Interviewer: The target is an arachnid Ig-like domain-containing protein: MRMHALLVPALRLAKLDVSSAVIRGEPAWLNCSYTLEGDELYSVKWYKNNVEFYRFLPTDRPPGQKYDLQGVYVDLDQSVEGYVYLKRTDLNTEGVYRCEVSAEAPSFQTVREEKEVRVYGKSL

The starting design is a 65-residue minibinder: MTPLEKRLAELMRLKGGAQAQIDYLQQVVAETGSKEAAVRLQRYRTLRDMLFDMAVDTKQAIDAQ

Folding the sequences together gives this model.
Amino acid sequence: MRMHALLVPALRLAKLDVSSAVIRGEPAWLNCSYTLEGDELYSVKWYKNNVEFYRFLPTDRPPGQKYDLQGVYVDLDQSVEGYVYLKRTDLNTEGVYRCEVSAEAPSFQTVREEKEVRVYGKSL
Amino acid sequence: MTPLEKRLAELMRLKGGAQAQIDYLQQVVAETGSKEAAVRLQRYRTLRDMLFDMAVDTKQAIDAQ
Repeated sequence: MRMHALLVPALRLAKLDVSSAVIRGEPAWLNCSYTLEGDELYSVKWYKNNVEFYRFLPTDRPPGQKYDLQGVYVDLDQSVEGYVYLKRTDLNTEGVYRCEVSAEAPSFQTVREEKEVRVYGKSL
Repeated sequence: MTPLEKRLAELMRLKGGAQAQIDYLQQVVAETGSKEAAVRLQRYRTLRDMLFDMAVDTKQAIDAQ
């Protein structure tokens, strides 16, 4: 008997929400929501234009890590799992933001989605 | 076990070993602040992540058969 994917719950990406229209100089946020469906989380990672700038691994201490990337100014104290707070923005913040979520064995499921963030130069 | 399944099992064994070193070194860094332990911790984290990525690739190859 074949088991169809519809009968077996698995990791899925529920929602990708970002500050899609950002005013230069102001803070912004990125939110990658996922549903484990019985899987155990291995990692959540964020990329800008295919360069990783943030990861969250629940087995690490601390679990959140950031990496320097021009235009991406992560505040780790206000970031957790798939939610990332950018404490300020500039013109280099603009780009394609991708979230990647990976589950542990036995499934090793990996899901990903991306959205564009645009930066506007005027303050109101 | 198929050769890919044996490879996956070995990768997971190696990842488990790397994780044990990470768990130990995290404790050492927290208790002592050792810079040598922090350097080794980062190296083991890099190794564990590489082994995990290899395991994911191997699982995908198994599932494609």

How does it sit?

Designer: All structures and outcomes here are computed predictions, not measurements. Two binder helices meet the target. From the first, Leu8 and Met12 touch target Phe108, Lys15 reaches target Tyr42 and Glu104, and Gln26 lies against the target's Asp60–Arg61 loop. From the second, Arg45 and Arg48 pair with target Asp60, and Asp49 with target Arg55, while Phe52, Ala55, Val56 and Lys59 gather around target Phe108.

Interviewer: In the first trial, does I22V with K59E cost us any binding?

Designer: Yes, predicted binding falls sharply. Binder position 22 still only grazes target Asp60, and 59 still touches target Phe108, but packing elsewhere against target Tyr42 and Ala103 thins. Neither mutation can be blamed alone.

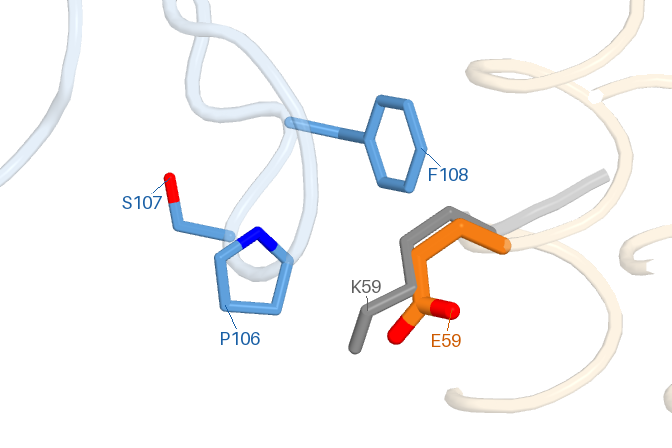
K59E beside target Ser107 and Phe108, with the old side chain gray, the new one orange and target residues blue. Each close-up shows one of several predicted models, with close polar atoms joined by dashes; the discussion ignores those that don't recur across predictions.

Interviewer: If the binder carried D23S and K59Y, would binding get stronger?

Designer: No, it is predicted to weaken. Binder position 23 makes no steady contact either way. The tyrosine keeps target Phe108 and adds target Arg2, which also pairs with binder Asp63. These gains don't explain the decline.

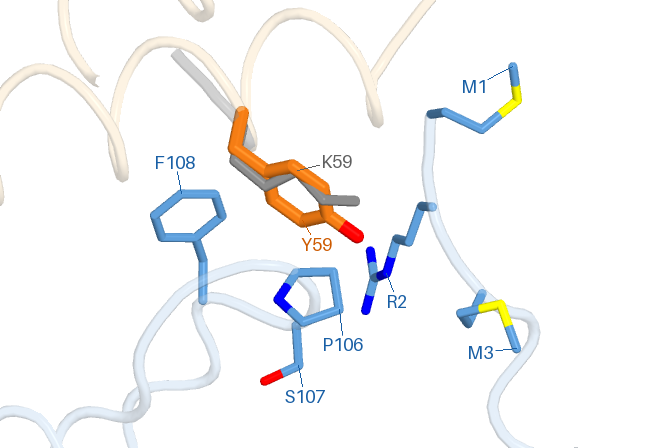
K59Y near target Arg2 and Phe108.

Interviewer: Assess whether F52Y damages binding.

Designer: It doesn't; modelled binding is stable. The ring keeps its contacts with target Tyr42, Ser102, Ala103 and Phe108. A new hydrogen bond to the Ala103 backbone brings no clear advantage, so phenylalanine stays.

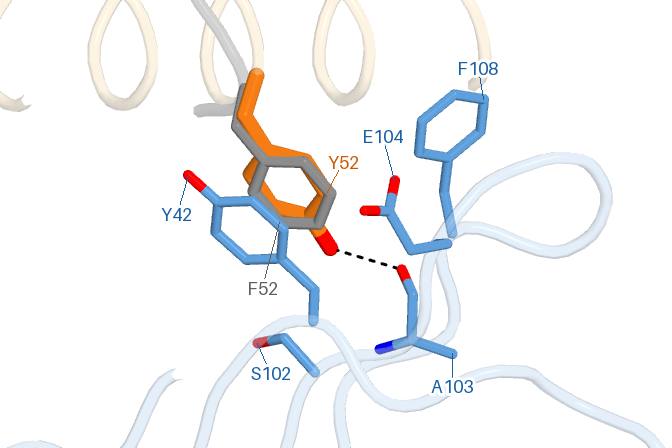
F52Y among target Tyr42, Ala103 and Phe108.

Interviewer: Does the variant with D49E and K59R hold on as well as before?

Designer: Yes, about as well, by prediction. The longer acid keeps target Tyr42 and Arg55 and reaches target Lys45, while the arginine touches target Ser107 besides Phe108. Neither mutation is carried forward.

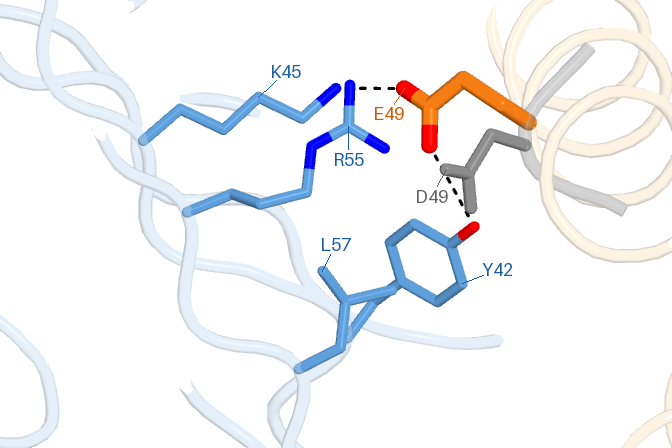
D49E near target Tyr42, Lys45 and Arg55.

Interviewer: Do Q26L and D49H cost us anything?

Designer: Yes, much of the predicted binding. Binder Leu26 cannot make glutamine's hydrogen bond to the target Arg61 backbone. Binder His49 touches target Arg55, but loses the salt bridge and the bond to target Tyr42. Either mutation could be responsible.

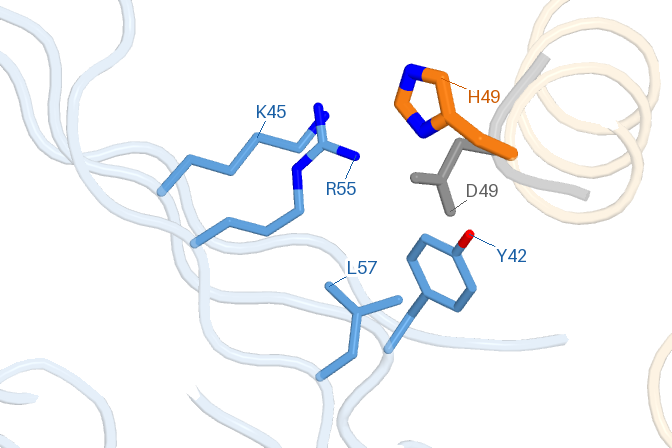
D49H near target Tyr42 and Arg55.

Interviewer: With F52L and A55L, would binding get stronger?

Designer: No, it is expected to weaken greatly. Binder position 55 still touches target Phe108, but binder Leu52 loses target Ser102 and Ala103. A broad ring may cover those strand residues better, though this trial doesn't isolate it.

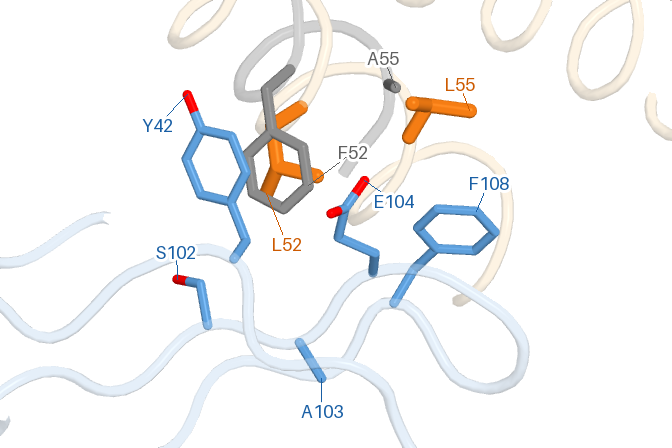
F52L and A55L beside target Ser102, Ala103 and Phe108.

Interviewer: Assess whether R45H damages binding.

Designer: It does; predicted binding suffers badly. Arginine pairs with target Asp60 and bonds to the target Arg61 backbone, whereas histidine only brushes Asp60. It is probably too short and too weakly charged to secure that loop.

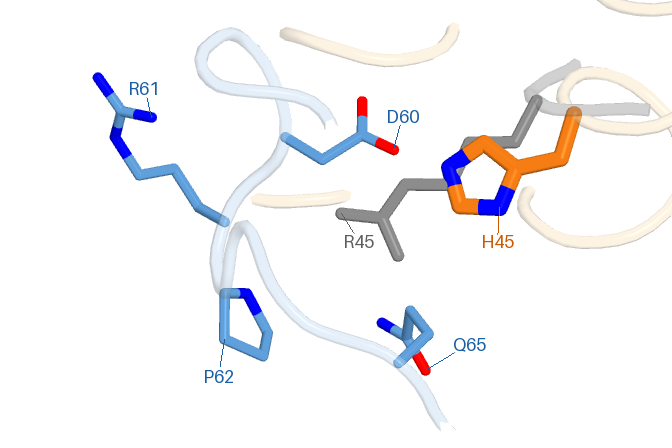
R45H beside target Asp60 and Arg61.

Interviewer: Does the variant with D49V and V56I hold on as well?

Designer: No, it holds less well in the prediction. Binder Val49 touches target Arg55 but cannot pair with it or hydrogen-bond to target Tyr42. Binder position 56 keeps target Phe108, so the missing acid seems the likelier cause.

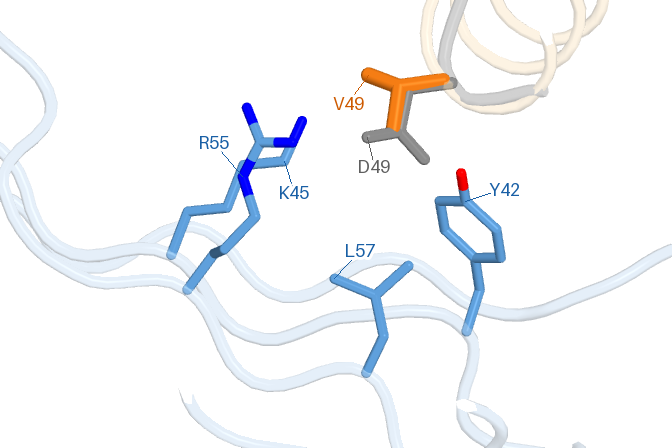
D49V near target Tyr42 and Arg55.

Interviewer: Is there a cost to R45A with A55K?

Designer: Yes, a large predicted loss. Alanine removes a charge that pairs with target Asp60, and lysine adds bulk and charge where the binder meets target Phe108. No reliable bound arrangement emerges, so the new contacts are unknown.

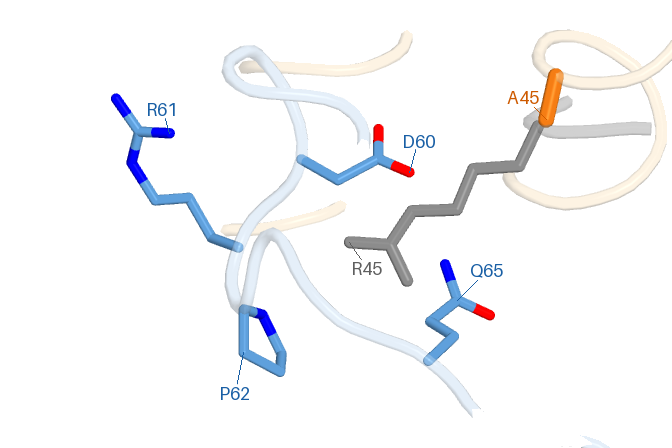
R45A with target Asp60 and Arg61.

Interviewer: If the binder carried D49A and F52L, would it bind more strongly?

Designer: No, computed binding is far weaker. The acid facing target Arg55 and the ring against target Phe108 both go. The binder cannot be placed confidently, so any structural explanation is tentative.

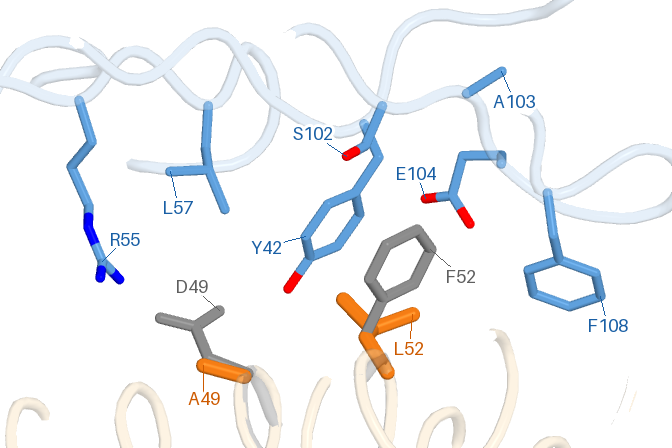
D49A and F52L, laid onto the earlier design's pose, near target Tyr42, Arg55 and Phe108.

Interviewer: Assess whether M12V with K15H damages binding.

Designer: It doesn't; predicted binding improves, making this the best design so far. Binder Val12 keeps target Phe108. Binder His15 gives up lysine's salt bridge to target Glu104 but adds a hydrogen bond to target Tyr42, which binder Arg48 releases. Histidine may suit that tyrosine better, but the credit belongs to the pair, and both carry forward.

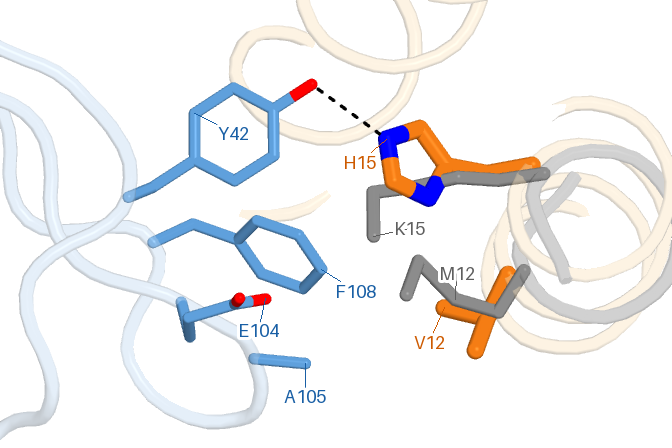
M12V and K15H near target Tyr42, Glu104 and Phe108.

Interviewer: Does that design hold on as well with R48K?

Designer: No, its modelled hold is far weaker. Lysine keeps the salt bridge to target Asp60, touches target Tyr42 and avoids arginine's closeness to the positive target Arg55. The contacts leave this loss unexplained.

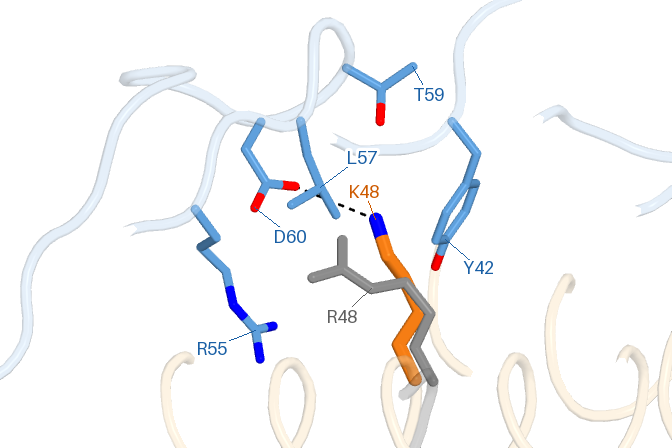
R48K among target Tyr42, Arg55 and Asp60.

Interviewer: Does Q26K cost us anything?

Designer: Yes, predicted binding drops steeply. Lysine only skims target Asp60 and Arg61, losing glutamine's backbone hydrogen bond, and binder Arg45 loses its salt bridge to Asp60. Glutamine's neutral amide seems to help seat this loop.

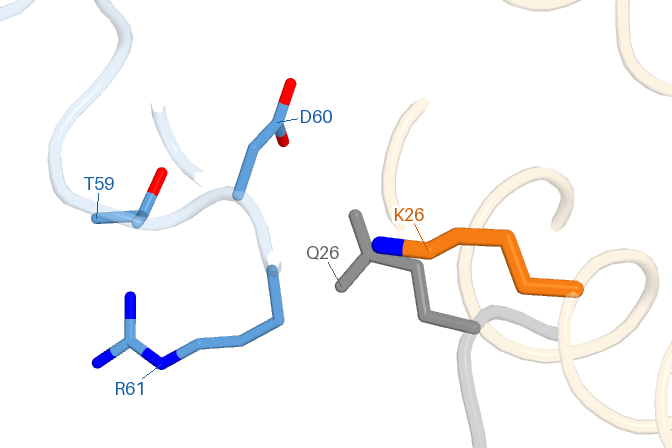
Q26K beside target Asp60 and Arg61.

Interviewer: If the binder carried Q19R, would binding get stronger?

Designer: Yes, it is predicted to strengthen. Glutamine hardly reaches target Thr59 and Asp60. Arginine lies against target Tyr42, hydrogen-bonds to Thr59 and pairs with target Glu104, so its length and charge probably both help. It joins the best design so far.

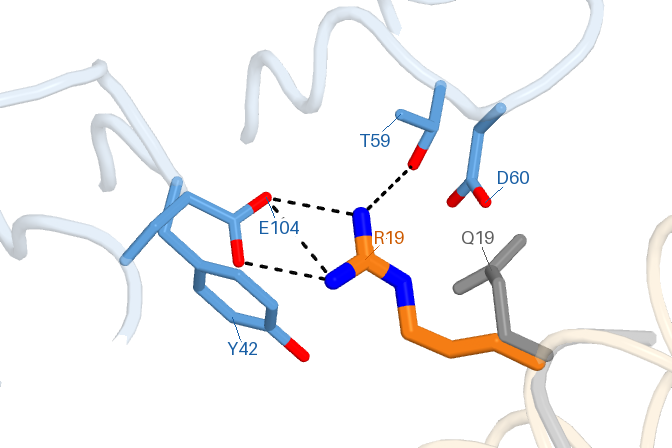
Q19R among target Tyr42, Thr59 and Glu104.

Interviewer: Assess whether F52K with K59F damages binding.

Designer: It does; computed binding suffers. Binder Lys52 hydrogen-bonds to target Ser102 but brings a like charge near target Lys45. Binder Phe59 keeps target Ser107 yet loses target Phe108, as do binder Leu8 and Val12. Repulsion and looser packing may both contribute.

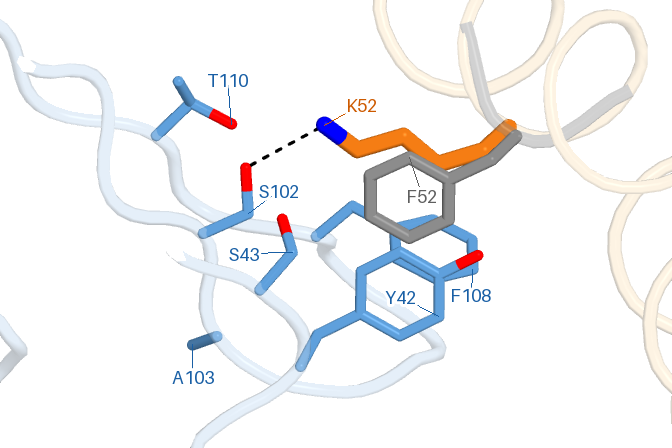
F52K near target Tyr42, Ser102 and Phe108.

Interviewer: Does the variant with R19Q and D49N hold on as well?

Designer: No, far less well, by prediction. Binder Gln19 gives up arginine's grip on target Tyr42, Thr59 and Glu104, and binder Asn49 reduces the salt bridge with target Arg55 to a hydrogen bond. Both lost charges plausibly matter.

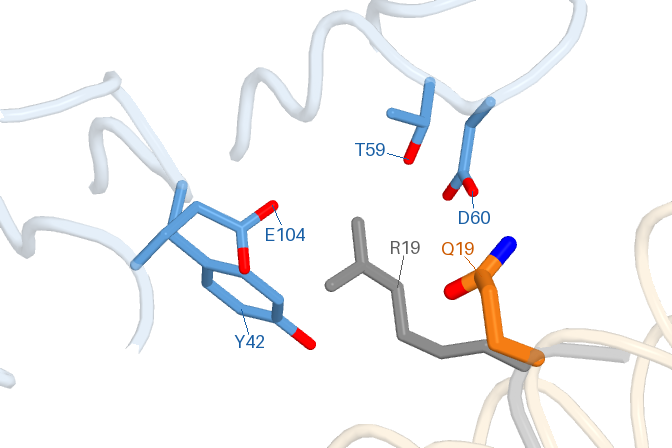
R19Q among target Tyr42, Thr59 and Glu104.

Interviewer: Which design is best overall?

Designer: The one carrying M12V, K15H and Q19R, predicted to bind far better than the start, with a confidently modelled interface: MTPLEKRLAELVRLHGGARAQIDYLQQVVAETGSKEAAVRLQRYRTLRDMLFDMAVDTKQAIDAQ

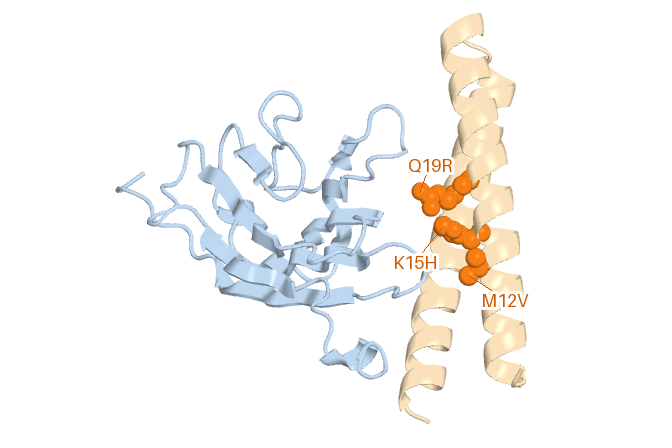
The final complex, with the target pale blue, the binder pale orange and the M12V, K15H and Q19R side chains as orange spheres.

Interviewer: What does this target want from a binder?

Designer: The predictions favor binder Gln26, Arg45 and Arg48 against the target's Asp60–Arg61 loop, where even lysine for Arg48 fares badly. They favor binder Arg19 spanning target Tyr42, Thr59 and Glu104, and binder His15 beside Tyr42, together with Val12.

Around target Phe108, they favor nonpolar contact from binder positions 8, 12, 55 and 56, with phenylalanine or tyrosine at 52. Opposite target Arg55, they favor an acid at binder position 49. Avoid shortening the interface arginines or replacing the amide at 26. Removing the ring at 52 or the charge at 49 also looks unfavorable, though that evidence comes from paired mutations.